The surface this nanobody covered on a DUF6894 domain-containing protein from Sphingomonadaceae comprised a strand, the loop following it and one face of a helix, with both acidic and hydrophobic side chains on offer.

Target: MPRYFFHLHECGTITPDVEGQELLDDSAAQVEALRLARNIMAGEIEGGRLCLLCRIEVHDAQGTMVMAMPFKDAVVVTGL

Starting nanobody: EVQLLESGGGEVQPGGSLRLSCAASGFTFSDATLSWYRQAPGKQREWVSVIGSSGKTLYAESVKGRFTISRDNAKNTLYLQMSSLRAEDTAVYYCAKLEQSIGVLRIYWGQGTLVTVKP

A model of the two together, with the target as the first chain:
């Protein structure tokens, strides 16, 4: 299975994924990026913060960006 | 329970060196991905360096060539050797455990250790 790397882009810094994950294909990687983004945001909310400008960048084993998952695209915000 | 305790911070002159340590417990250290972050006054926390379970390392461009991350799996200890320190390196340095599995990305934080670079 291809290996994908999920790099976290936060305002002014990048947390690289040094390990990566083996996933079936790009569609599986997109689902994983969505889940990771939501998991990170849940942790931020526990600390009383939420930054929708962050994103997950998904790269393949060759370092080519396959897709990006902006946090604002991972959730629907209502009640504003 | 994940516990991370940083030490080794202090005051140093520009061009000086410090070695930070992070004593870890509550998880299988040899399997973990470990990282250093820092937060300067009035700024957001930023990533500094990471070391994987295989020993693969990555560095932020601002510290590459000056900082060396390492791990001692026998002592459950993460290190950051800092050299050629500059005023912009002044920050609280945090040890972190990066947990990633299917649908989960969680960062466990230490309490931090202060590094001050002053003449």
């Amino acid at each position: 299975m291809p290996r994908y790397f999920f790099h976290l882009h936060e305002c002014g810094t990048i947390t690289p994924d040094v390990e990566g994950q083996e996933l079936l294909d790009d569609s599986a990687a997109q689902v994983e990026a969505l889940r990771l983004a939501r998991n990170i945001m849940a942790g931020e909310i526990e600390g009383g913060r939420l930054c929708l400008l962050c994103r997950i960048e998904v790269h393949d084993a060759q370092g080519t960006m396959v897709m990006a998952m902006p946090f604002k695209d991972a959730v629907v915000v209502t009640g504003l | 329970e994940v516990q991370l305790l940083e030490s080794g911070g202090g005051e140093v002159q520009p061009g000086g060196s410090l070695r930070l340590s992070c004593a870890a417990s509550g998880f299988t250290f040899s399997d973990a991905t470990l990282s250093w972050y820092r937060q300067a006054p009035g700024k957001q926390r930023e990533w500094v360096s990471v070391i994987g379970s295989s020993g693969k390392t990555l560095y932020a461009e601002s510290v590459k060539g000056r900082f060396t991350i390492s791990r001692d799996n026998a002592k459950n200890t993460l290190y950051l050797q800092m050299s050629s320190l500059r005023a912009e390196d002044t920050a609280v340095y945090y040890c972190a455990k990066l947990e990633q599995s299917i649908g989960v990305l969680r960062i466990y934080w230490g309490q931090g250790t202060l590094v001050t670079v002053k003449p």

Every structure and binding effect described here was predicted by computation, not measured. Numbering is sequential along each chain.

At the start, the binder's framework residues Tyr37 and Trp47 held target Thr15, Thr13 and Pro16. In CDR2, Val50, Lys56 and Leu58 gathered around target Val18, while Ser53 and CDR1's Thr33 hydrogen-bonded to target Glu19. CDR3 reached the helix.

The first mutant, with leucine in place of Gly103 in CDR3, scored below the start. Glycine's backbone hydrogen bond to target Glu32 disappeared, and leucine only grazed target Asn39. Binder Leu105 also lost its bond to that asparagine, and binder Leu58 left target Pro16.

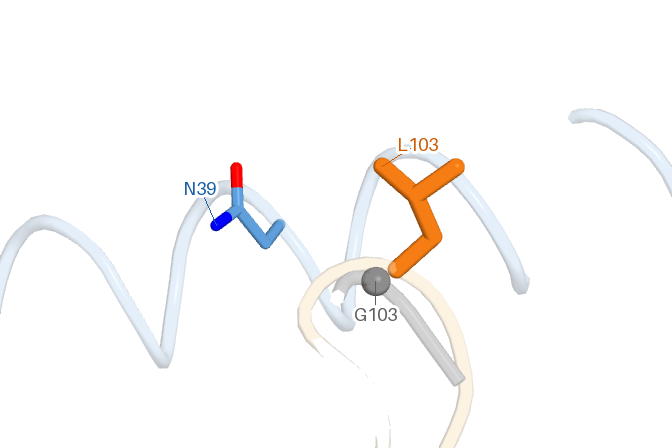
Leucine (orange) in place of Gly103 (gray) near target Asn39 (blue), with the old binder overlaid on the new pose. Dashes in these pictures mark polar contacts in a single prediction; some don't hold up in repeat predictions, and the text doesn't count them.

Tyrosine in place of Ile102 in CDR3 made little difference, so the start remained the current lead. Isoleucine had brushed target Gln21, Glu32 and Arg35. Tyrosine bonded to that glutamate through the backbone and binder Val104 settled against target Asn39, but the ring itself found no steady packing partner.

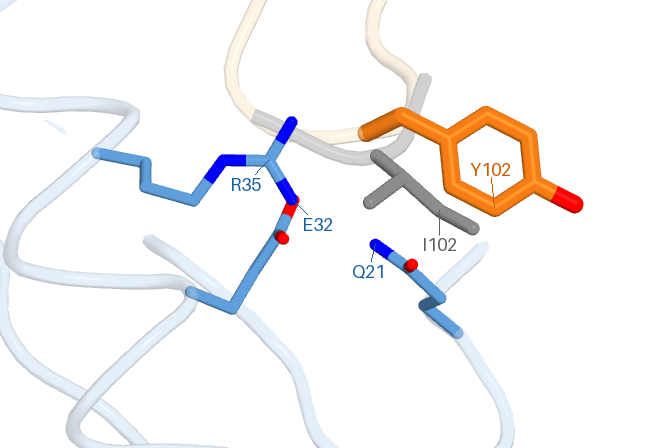
Tyrosine in place of Ile102, with target Gln21, Glu32 and Arg35.

Aspartate in place of Leu105, also in CDR3, was expected to hurt. Leucine had rested on target Ile40 and made a backbone hydrogen bond to target Asn39, whereas the mutant could not be placed reliably. A charge was probably costly against this hydrophobic spot.

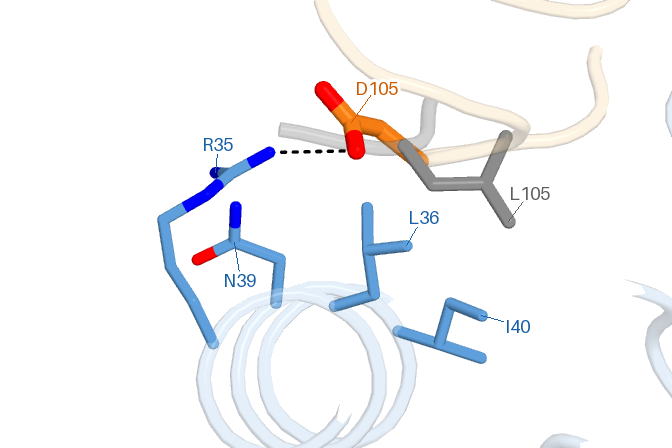
Aspartate in place of Leu105, with target Asn39 and Ile40.

With arginine in place of Gln100 in CDR3, the modelled interface improved greatly, and this mutant became the current lead. Glutamine had made only glancing contacts. Arginine lay against target Asp17, formed a salt bridge with it and hydrogen-bonded to the backbone of target Phe6 and Thr15, suggesting that a long, positive donor suited this acidic area. At target Glu19, binder Ser54 gained bonds while Thr33 and the Ser53 side chain lost theirs.

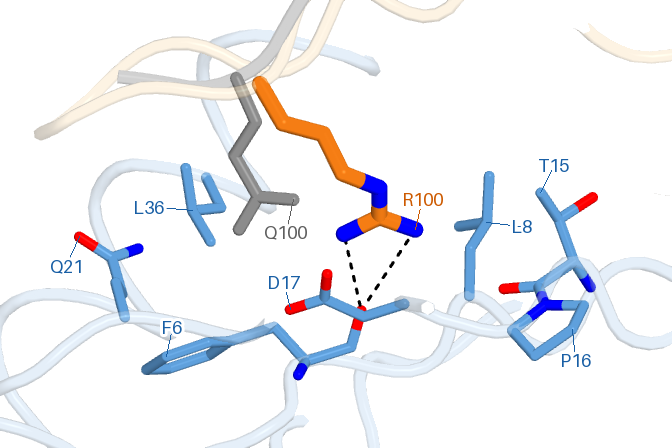
Arginine in place of Gln100, with target Phe6, Thr15 and Asp17.

Threonine in place of Leu105 scored below this new lead. Leucine had spanned target Leu8 and Ile40; the shorter, more polar threonine touched target Leu8 and Thr15 but gave up Ile40 and the Asn39 bond. The binder shifted, breaking its framework bonds to target Thr13 and Thr15 and bringing its Lys56 near the similarly charged target Arg3.

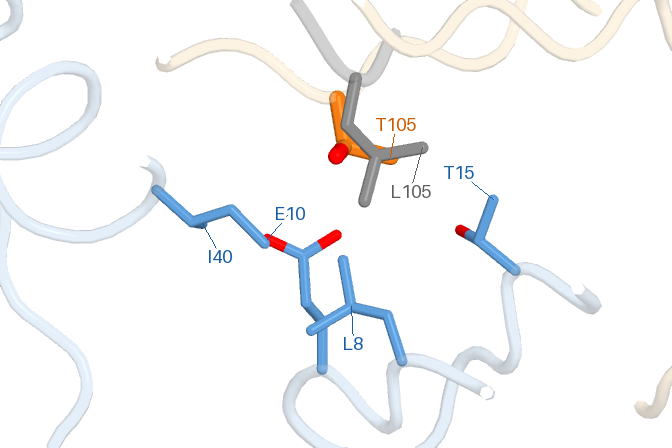
Threonine in place of Leu105, with target Leu8, Thr15 and Ile40 and the old binder overlaid on the new pose.

Glutamine in place of Gly103 made the modelled interface deteriorate sharply. The backbone bond moved from target Glu32 to Asn39. Over in CDR2, Ser54 released target Glu19 and Leu58 released target Pro16, and new contacts elsewhere apparently did not compensate.

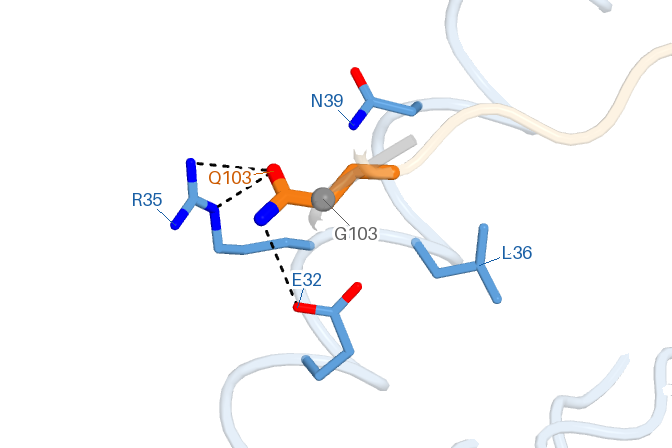
Glutamine in place of Gly103, with target Glu32 and Asn39.

Glutamate in place of Arg100 was expected to hurt badly. Arginine's salt bridge and hydrogen bonds vanished, glutamate found no lasting partner, and the binder shifted much as it had with Thr105. Repulsion from target Asp17 was a likely cause.

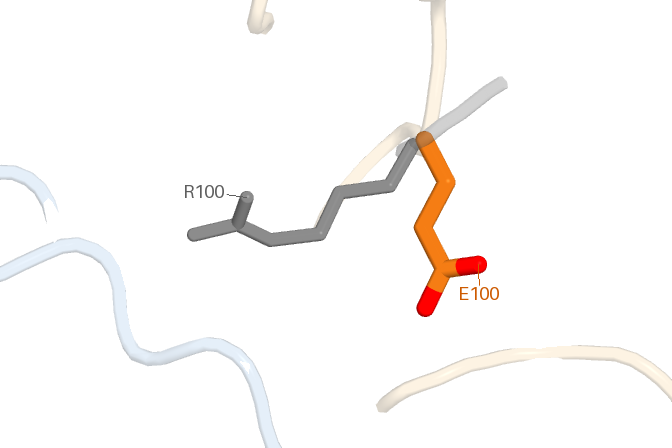
Glutamate in place of Arg100, with the old binder overlaid on the new pose and no target residue near enough to draw.

The mutant carrying valine in place of Gly103 scored far below the current lead. Like glutamine, valine traded target Glu32 for Asn39 and cost the same CDR2 contacts. Such different side chains behaving alike pointed to a problem of space or loop shape.

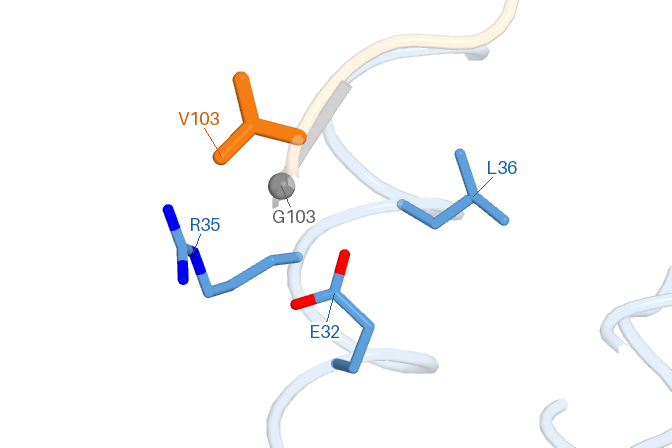
Valine in place of Gly103, with target Glu32, Arg35 and Leu36.

With asparagine in place of Leu105, the modelled interface deteriorated. Of leucine's partners only target Leu8 remained, and the binder again slid out of its framework bonds to target Thr13 and Thr15. Since asparagine is close to leucine in size, polarity was the probable liability.

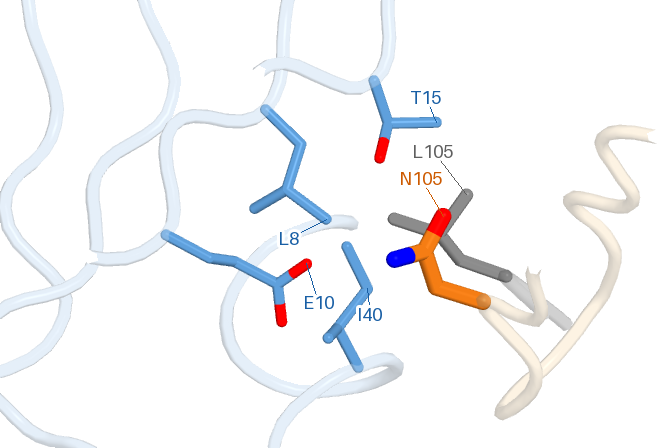
Asparagine in place of Leu105, with target Leu8 and Ile40 and the old binder overlaid on the new pose.

Histidine in place of Arg100 scored below the current lead. Its ring nestled among target Phe6, Asp17 and Leu36 and hydrogen-bonded to target Gln21, but the salt bridge and the bonds to the target backbone were gone. A shorter, mostly neutral side chain seemingly could not make up for them.

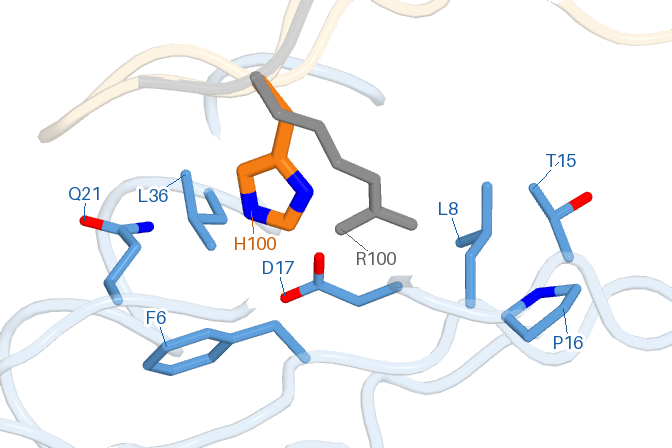
Histidine in place of Arg100, with target Phe6, Asp17, Gln21 and Leu36.

Glutamate in place of Arg106 in CDR3 left the prediction essentially level and was not kept. Arginine had only skimmed target Asn39 and Glu46, and glutamate held no steady contact, so this charge reversal probably had little to disrupt.

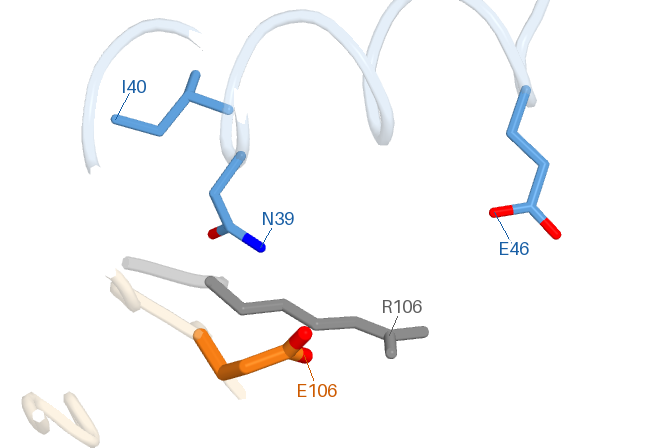
Glutamate in place of Arg106, with target Asn39, Ile40 and Glu46.

Serine in place of Gly103 was expected to hurt. It kept the backbone bond to target Glu32, added bonds to target Glu32 and Asn39, and leaned on target Arg35, so local contacts did not explain the result. As with every replacement of this glycine, however, binder Leu58 lost target Pro16, hinting that a side chain here changed how the binder sat.

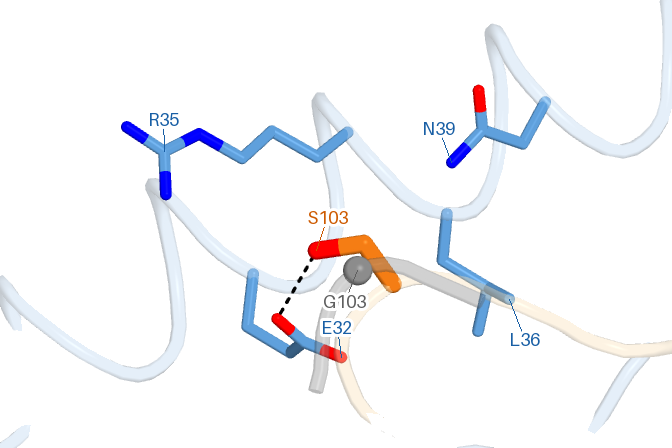
Serine in place of Gly103, with target Glu32, Arg35 and Asn39.

Phenylalanine in place of Leu105 scored above the current lead and was carried forward alongside Arg100. It retained leucine's contacts with target Leu8, Ile40 and Asn39, the larger ring perhaps filling the hydrophobic patch more completely. Binder Arg100 also rearranged: it lost its bond to target Phe6 and its packing against Asp17, but gained a hydrogen bond to target Gln21, a salt bridge to Glu32 and contact with Leu36.

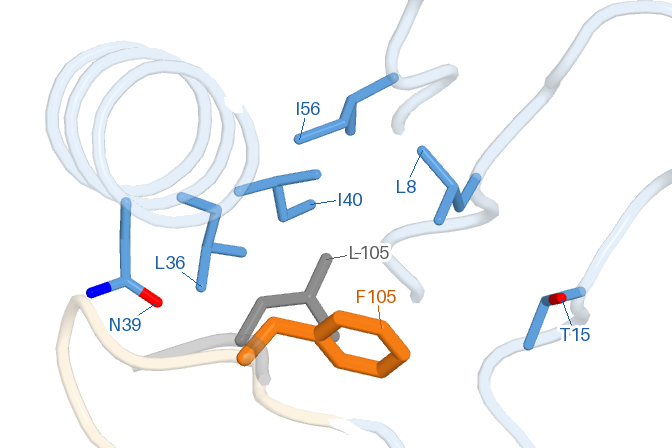
Phenylalanine in place of Leu105, with target Leu8, Asn39 and Ile40.

Tryptophan in place of Gly52 in CDR2 caused the modelled interface to deteriorate severely. Glycine had lain just within reach of target Val18 and Glu19, and no dependable binding arrangement emerged for the mutant. There was probably no room for so large a ring.

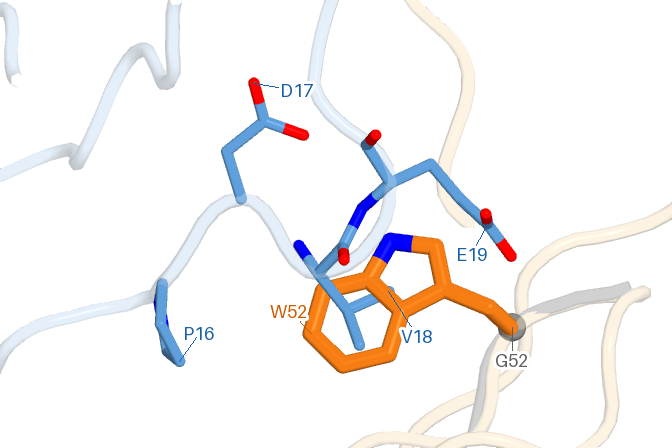
Tryptophan in place of Gly52, overlaid on the earlier design's pose, with target Val18 and Glu19.

Arginine in place of Lys56 in CDR2 scored about even with the current lead, so lysine stayed. Arginine kept the packing against target Val18, adding a bond to its backbone and a salt bridge to target Glu19. Losses elsewhere, including binder Arg100's bridge to target Glu32, may have offset these gains.

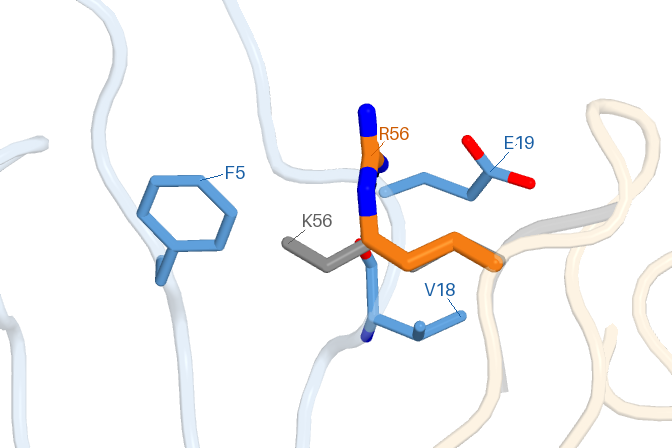
Arginine in place of Lys56, with target Phe5, Val18 and Glu19.

Tyrosine in place of Val104 in CDR3 was expected to help, and the mutation was kept. Valine had scarcely reached target Leu36 and Asn39, whereas tyrosine lay against Asn39, and binder Arg106 gained a hydrogen bond to the same residue. The broad ring plausibly covered this part of the helix better.

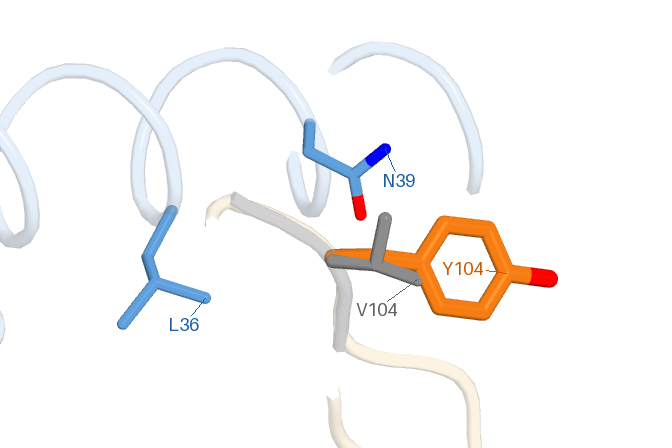
Tyrosine in place of Val104, with target Leu36 and Asn39.

The best design overall thus had arginine in place of Gln100, tyrosine in place of Val104 and phenylalanine in place of Leu105. It scored far above the start, with a confidently predicted interface.

Final nanobody: EVQLLESGGGEVQPGGSLRLSCAASGFTFSDATLSWYRQAPGKQREWVSVIGSSGKTLYAESVKGRFTISRDNAKNTLYLQMSSLRAEDTAVYYCAKLERSIGYFRIYWGQGTLVTVKP

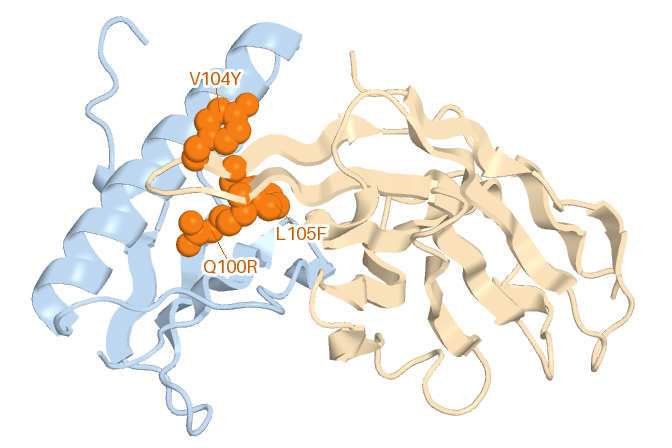
The whole final complex, with the target pale blue, the binder pale orange and the side chains that differ from the start as orange spheres.

Taken together, the predictions favored a binder whose Tyr37, Trp47 and CDR2 held the target's strand and loop from Thr13 to Glu19 while CDR3 engaged the helix. In CDR3 they preferred a long, positive side chain at 100, within reach of target Asp17 or Glu32, an aromatic ring at 104 against target Asn39, and a large hydrophobic one at 105 on target Leu8 and Ile40. The mutations tried at binder positions 56, 102 and 106 mattered little. The choices to avoid were an acid or histidine at 100, polar or charged residues at 105, great bulk at Gly52 and replacement of Gly103, even by something as small as serine.